# Binding an ASCH domain: a minibinder, mutant by mutant

An asparagine on a target loop offers both its backbone and its side-chain amide for hydrogen bonding, and the starting binder uses both. The target is an ASCH domain-containing protein from Bacillales, possibly one domain of it, and the binder is a helical minibinder of 94 residues. Every structure and effect here comes from computation, and no binding has been measured.

Target: MDNQKTLNELSPKTGPIERLVVRPQDIENVINGTRTVVRRNGRYADVGEIFTLSNKKFVINRVYSMTLGSLTDEDVLQDGFSTVEDYKKAVLSSHHGMTWNPETVVWVHEFSPITQ

Starting binder: MLTIKEFIEKYGDDDSPDLEMYLESLAKNPEIVKKMSREDRRRVLRVARKFKRRQRRKVAIDRAAGLEEFVREDERMLRALERLERALERLLRQ

The two are predicted to dock like this:
Amino acid sequence: MDNQKTLNELSPKTGPIERLVVRPQDIENVINGTRTVVRRNGRYADVGEIFTLSNKKFVINRVYSMTLGSLTDEDVLQDGFSTVEDYKKAVLSSHHGMTWNPETVVWVHEFSPITQ
Amino acid sequence: MLTIKEFIEKYGDDDSPDLEMYLESLAKNPEIVKKMSREDRRRVLRVARKFKRRQRRKVAIDRAAGLEEFVREDERMLRALERLERALERLLRQ
């Protein structure tokens, strides 16, 4: 029930589910199970949608928006970081001049493999 | 730490928070853009224009849906991208 009401009030999709997981390293980590979440600047899927990577299927379990400033250690564990501070350091060290904006809104897509 | 070329190759076609934060940081810190090579300014301009087109779509979509809180955030980022674009275009004309 909550998901249906939330979906009716959510921002419309701004990208297709086929573009949710596209970087080679992310594909590898999703396939091997070390990555169970992808964050995008817009909504790319609905709960219950299925995507395929290398003949392996995954179902979207949860879709929601949040700000980067509200990330928790649990959130970044899904990306393979122990703490938000480690995640923030990795982001800030990726390129010169990068600054952390806690007000940035991101769309979180959580998923799991479908066992056959 | 990635070079500008390497960062753009890794993130430049991706609708990701990393790219958004980078572009917004450049918009707020024009001195960084002034220190870039001409070719790096072109790379960033191409990426900024692509991101801006996506951002305009987001504004239009969220506005049509009546989602005022999302529109406000979308427009904040769009204004930053417009400032960055103008700064890069100005520097490339020199």

That asparagine is target Asn41. All mutations are in the binder, and each mutant is made from and compared with the parent, the best design so far.

## The loops and helices facing the site

Binder Leu67, in a loop, rests against target Ser11. How does L67K affect affinity?

Prediction: Affinity increases, and the mutant becomes the parent. Lys67 only grazes target Glu9, Leu10 and Ser11. A charged side chain may suit this polar edge better than leucine, though no salt bridge appears.

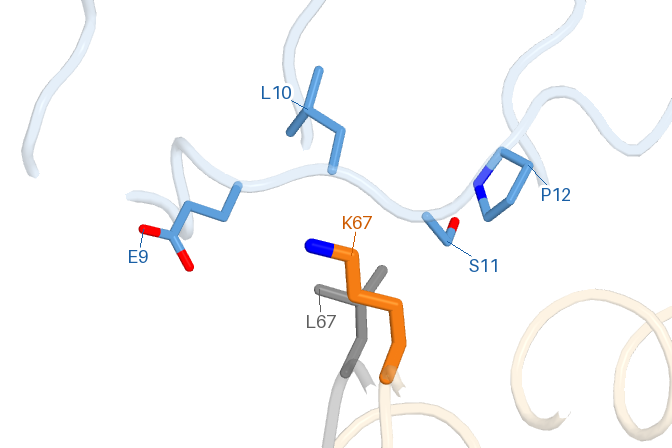
L67K near target Glu9, Leu10 and Ser11, with the old side chain gray, the new one orange and target residues blue. Throughout, dashed lines are the polar contacts of just the one model drawn; the text follows the consensus of the predictions, so the two can differ.

In helix 2, binder Glu20 touches target Asn41, and binder Met21 lies against target Leu68 and Trp100. Do E20H and M21L weaken binding?

Prediction: No, they strengthen it, and both carry forward. His20 meets target Thr104, while Leu21 keeps the hydrophobic contacts and adds target Asn101. The less flexible leucine may fit well here, but either mutation could be responsible.

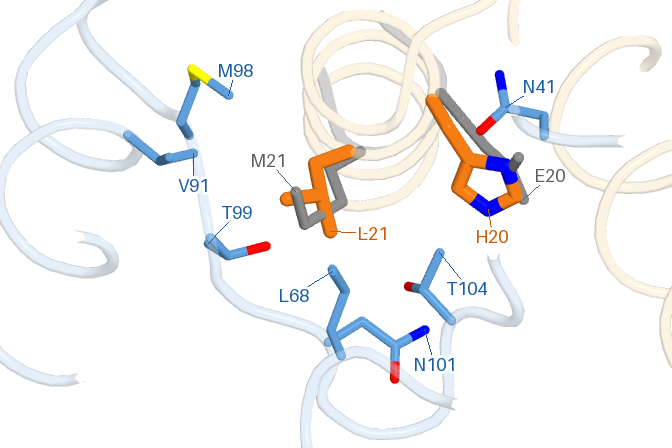
M21L and E20H with target Asn41, Leu68, Asn101 and Thr104.

Binder Ser16 makes a backbone hydrogen bond with target Asn41, and binder Arg57 brushes target Thr14. Are S16Q and R57Q favourable?

Prediction: They are about neutral, so the parent stays. Gln16 hydrogen-bonds to target Arg23 instead, and Gln57 has no lasting contact. Trading one polar partner for another seems to gain little.

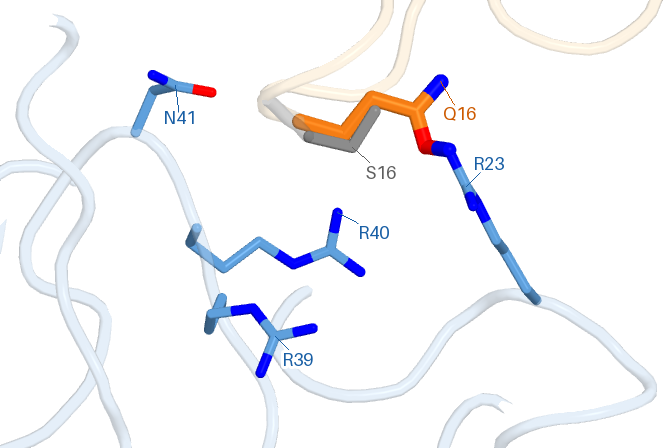
S16Q with target Arg23 and Asn41.

Binder Lys10 in helix 1 sits near target Arg23, and binder Glu73 in helix 5 skims target Glu103. What do K10A and E73Y do to affinity?

Prediction: Affinity rises, and this is the new parent. Ala10 hydrogen-bonds through its backbone to target Arg23, and Tyr73 lies on target Thr104 and Val105. Binder His20 also gains a hydrogen bond to target Asn41. Relief of like-charge repulsion and added aromatic packing may both contribute.

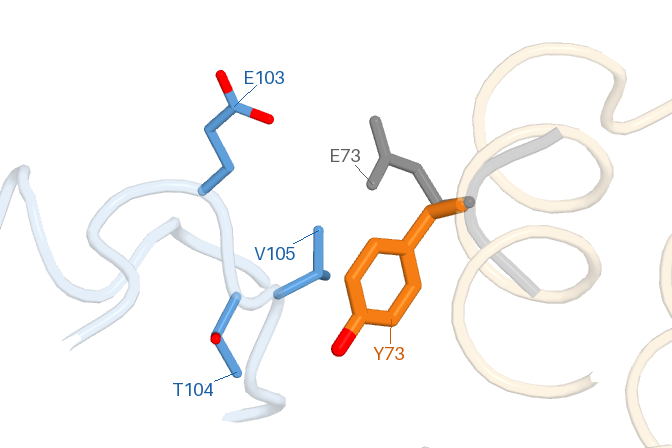
E73Y with target Glu103, Thr104 and Val105.

## Helix 2 and the Asn41 loop

Binder Leu21 nestles against target Leu68, Trp100 and Asn101. Does L21Y make a weaker binder?

Prediction: Yes, much weaker, and it is dropped. The mutant cannot be placed on the target with confidence, so its contacts are unknown. Tyrosine is probably too bulky for a space that accepts leucine or methionine.

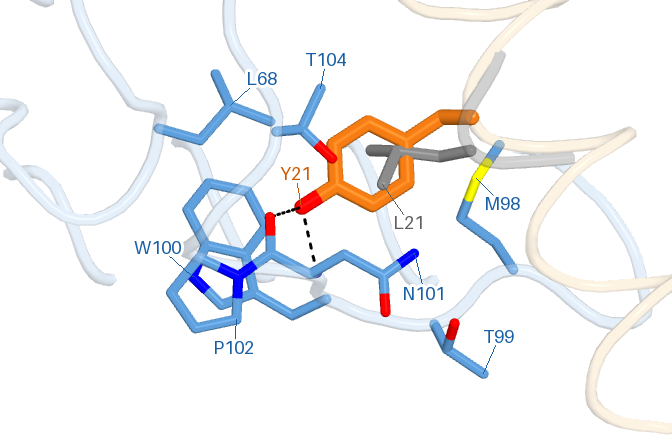
L21Y with target Leu68, Trp100 and Asn101.

Binder Asp18 hardly reaches target Val91 and Met98, while binder Lys58 in helix 4 touches target Thr14 and hydrogen-bonds to the target Asn41 backbone. Would D18R with K58Q help?

Prediction: They neither help nor harm noticeably, and the parent remains. Arg18 leans on target Val91 and Gln58 hydrogen-bonds to target Thr14, perhaps offsetting the lost Asn41 bond.

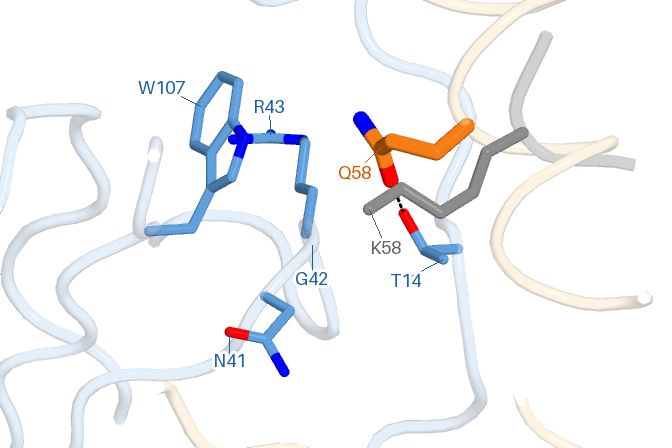
K58Q with target Thr14 and Asn41.

Binder Phe70 in helix 5 covers target Ser11, Ser65, Val105 and Trp107, whereas binder Asp18 makes only glancing contacts. How do D18W and F70L affect affinity?

Prediction: Affinity decreases, and neither is kept. Trp18 reaches target Tyr87, Val91 and Ser94, but Leu70 retains only target Val105. Losing the broad aromatic face may outweigh the gain, although the mutations are not tested separately.

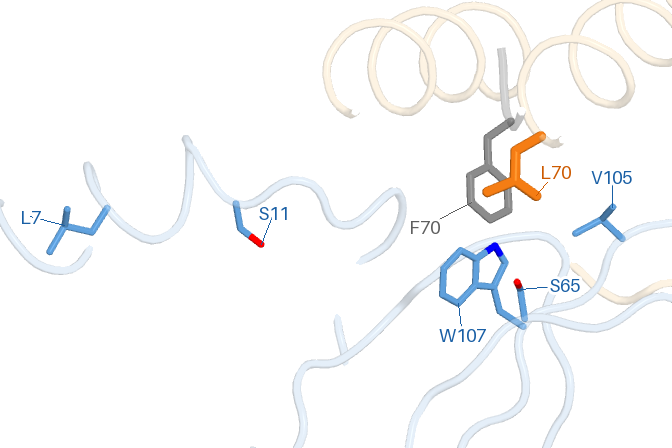
F70L with target Ser11, Ser65, Val105 and Trp107.

Binder Asp15, in a loop, hydrogen-bonds to target Asn41 and Tyr44, and binder Lys58 bonds to the backbone of that same asparagine. Do D15L and K58T weaken binding?

Prediction: Yes, greatly. No reliable bound arrangement emerges, and the mutant is discarded. Leucine cannot make aspartate's side-chain hydrogen bonds. Since Lys58 is replaceable in the D18R/K58Q mutant, suspicion falls on D15L, though the short threonine may matter too.

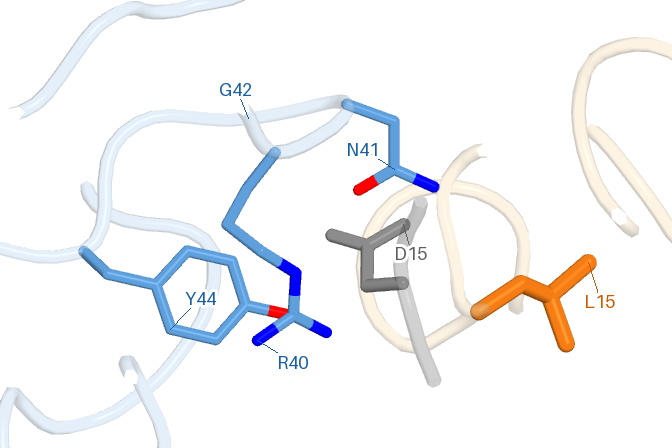
D15L with target Asn41 and Tyr44.

The backbone of binder Ala10 bonds to target Arg23, and binder Leu21 sits against target Leu68, Trp100 and Asn101. Is A10E with L21M a favourable change?

Prediction: No, it is unfavourable, and the parent stands. Glu10 forms a salt bridge with target Arg23, and Met21 keeps leucine's partners while adding target Thr104, so the contacts do not explain the decline. A preference for leucine would agree with the earlier M21L mutant, but neither comparison isolates it.

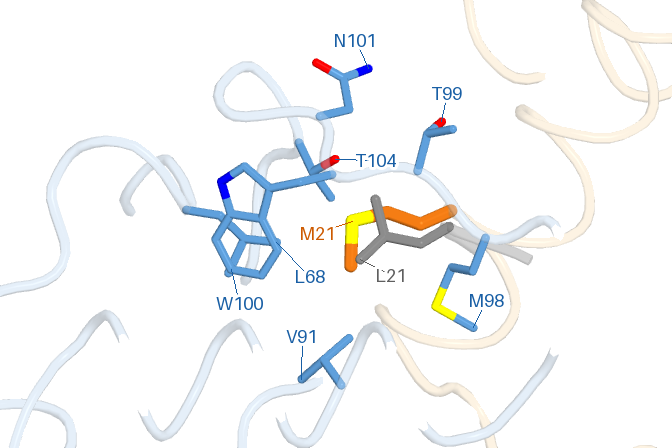
L21M with target Leu68, Trp100, Asn101 and Thr104.

## Along the loop from His95 to Thr104

Binder Lys28 in helix 2 just reaches target Asn101, and binder Ile32 in helix 3 rests on target Gly97. What effect do K28I and I32F have on affinity?

Prediction: Affinity falls sharply, with no trustworthy model of the complex, and both are dropped. Phenylalanine may crowd the target backbone at the glycine, but K28I could equally be responsible.

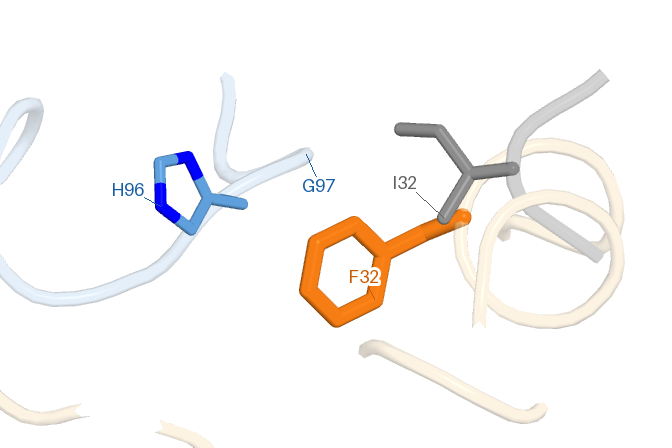
I32F with target His96 and Gly97.

The backbone of binder Leu2 hydrogen-bonds to target Ser94 and His95, and binder Lys67 touches target Ser11. Do L2I and K67E make a weaker binder?

Prediction: Yes, weaker, so the parent is retained. Ile2 keeps both bonds, and Glu67 keeps its contact while gaining a salt bridge to target Lys5. These contacts offer no clear reason for the loss.

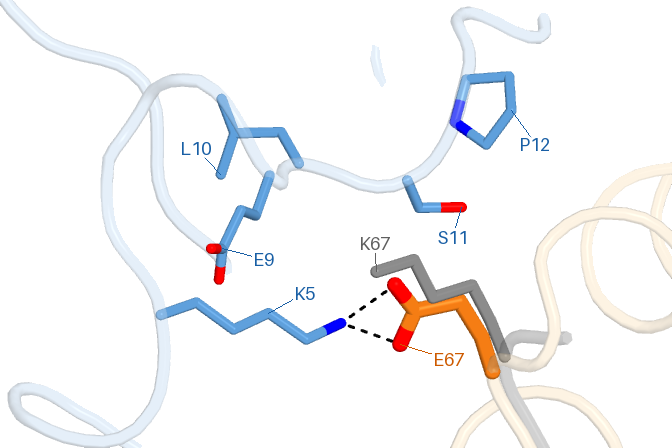
K67E with target Lys5, Glu9 and Ser11.

Binder Leu21 touches target Leu68, Trp100 and Asn101. Is its isomer a favourable substitute, as in L21I?

Prediction: No, it is strongly unfavourable and is not kept. Ile21 touches target Leu68 and Met98 but loses Trp100 and Asn101. Branching next to the backbone probably gives it the wrong shape to reach where leucine and methionine do.

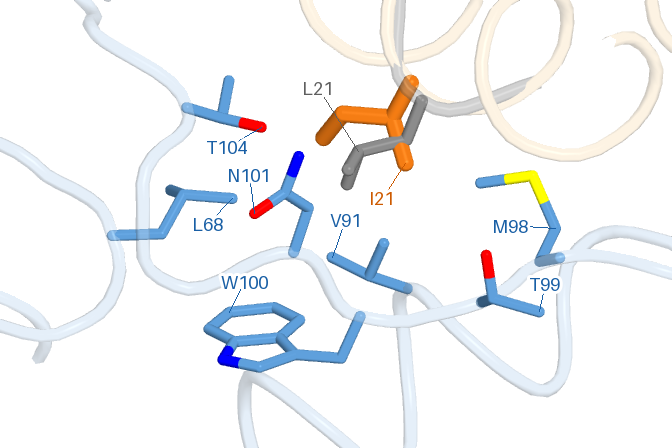
L21I with target Leu68, Met98, Trp100 and Asn101.

Binder Tyr11 lies against target Arg23, and binder Ile32 against target Gly97. How do Y11D and I32N affect affinity?

Prediction: Affinity drops steeply, and the parent stays. Asp11 has no stable partner, Asn32 hydrogen-bonds to the target Gly97 backbone, and binder Met1 loses its packing. Other binder residues form new polar bonds to target Arg23, which apparently cannot replace the lost packing.

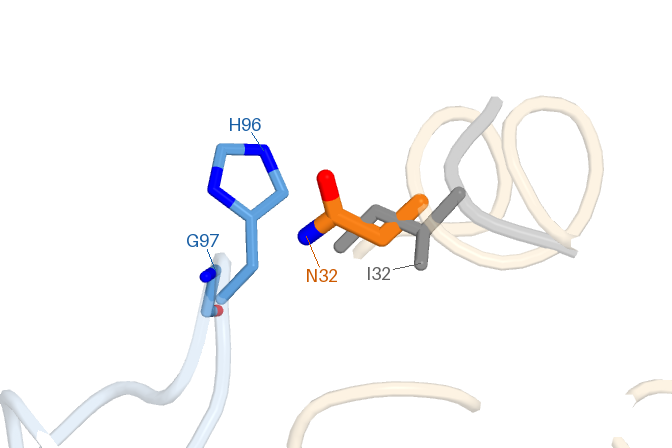
I32N with target His96 and Gly97.

Binder Glu24 in helix 2 hydrogen-bonds to target Asn101. Does E24K weaken binding?

Prediction: Yes, by a large margin, and it is set aside. Lys24 still touches target Asn101 but loses the hydrogen bond. It forms a salt bridge with target Glu103 while binder Arg76 loses its own, so the likely result is one bond forfeited and another merely swapped.

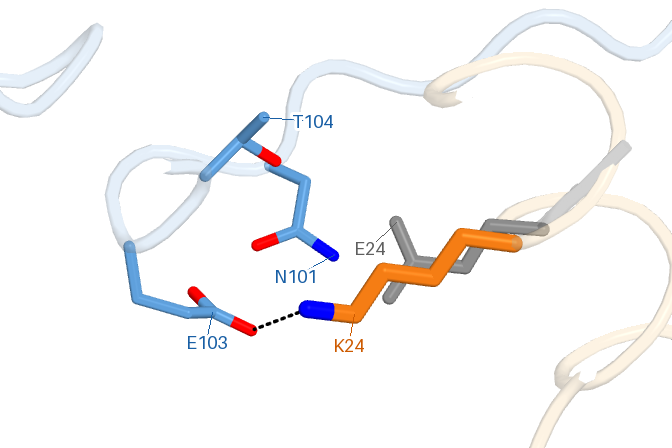
E24K with target Asn101 and Glu103.

Binder Met1 lies on target Ser93, His95 and His96, and binder His20 hydrogen-bonds to target Asn41. Would M1E and H20F be favourable?

Prediction: No, they are unfavourable, and neither carries forward. Glu1 only skims target Ser93 and Ser94, while Phe20 touches target Asn41 but cannot hydrogen-bond through its ring. Either loss could account for the result.

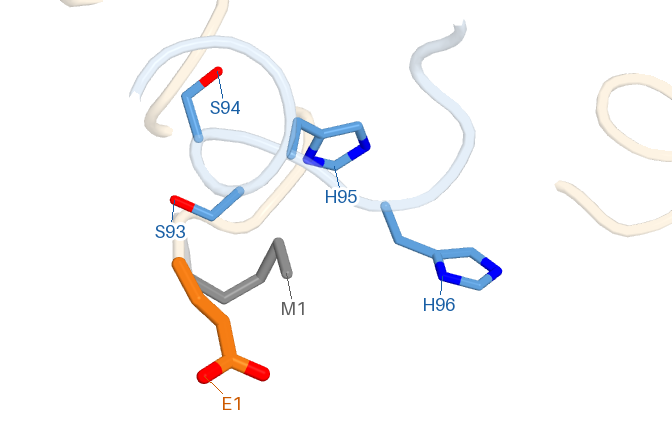
M1E with target Ser93, Ser94, His95 and His96.

Binder Ile4 in helix 1 leans on target His95, and binder His20 bonds to target Asn41. What do I4S and H20Q do to affinity?

Prediction: There is no discernible effect, and the parent holds. Ser4 hydrogen-bonds to target His95, and Gln20 to target Asn41 and the Val105 backbone. Binder Asp15 and Ser16 each lose a bond to that asparagine, which may cancel the gains.

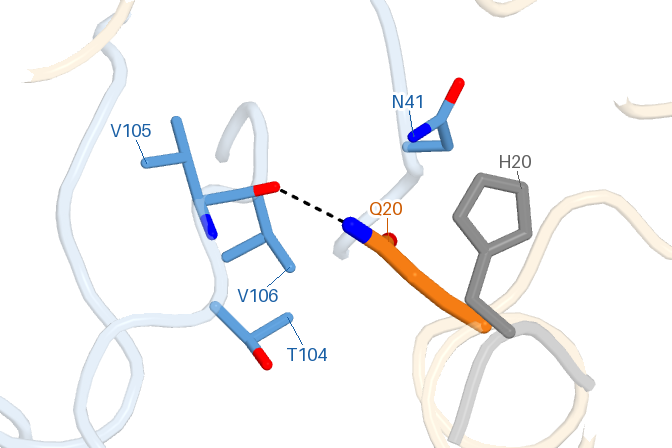
H20Q with target Asn41, Thr104 and Val105.

## The whole interface

The best design carries K10A, E20H, M21L, L67K and E73Y. It is predicted to bind far better than the starting design, with a confidently modelled interface.

Final binder: MLTIKEFIEAYGDDDSPDLHLYLESLAKNPEIVKKMSREDRRRVLRVARKFKRRQRRKVAIDRAAGKEEFVRYDERMLRALERLERALERLLRQ

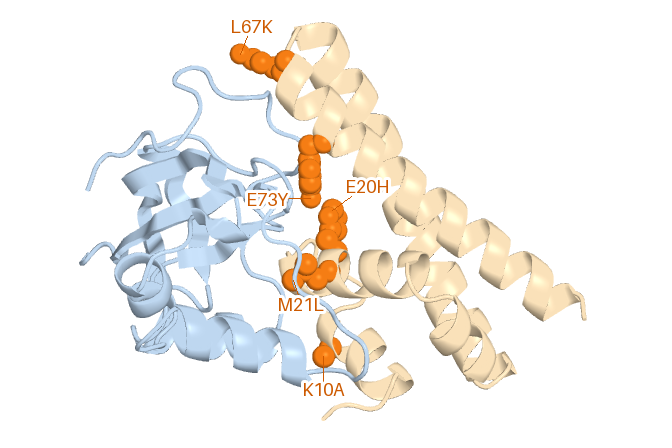
The final complex, with the target pale blue, the binder pale orange and side chains that differ from the start as orange spheres.

What does this target want from a binder?

The clearest predictions come from single mutations. They favour leucine at binder position 21, against target Leu68 and Trp100, over tyrosine or isoleucine. They also favour glutamate over lysine at 24, beside target Asn101, and lysine over leucine at 67.

Paired mutations give less certain guidance. Around target Asn41, the predictions favour hydrogen-bonding side chains, with Asp15 and either histidine or glutamine at binder position 20. They favour binder Phe70 and Tyr73 over the target surface around Val105, binder Tyr11 and Ala10 beside target Arg23, binder Met1 on target His95, and binder Ile32 on target Gly97.

They argue against replacing these hydrogen-bonding groups with hydrophobic ones, or giving up established packing. A new salt bridge is not enough, since several mutants gain one and are still predicted to bind more weakly.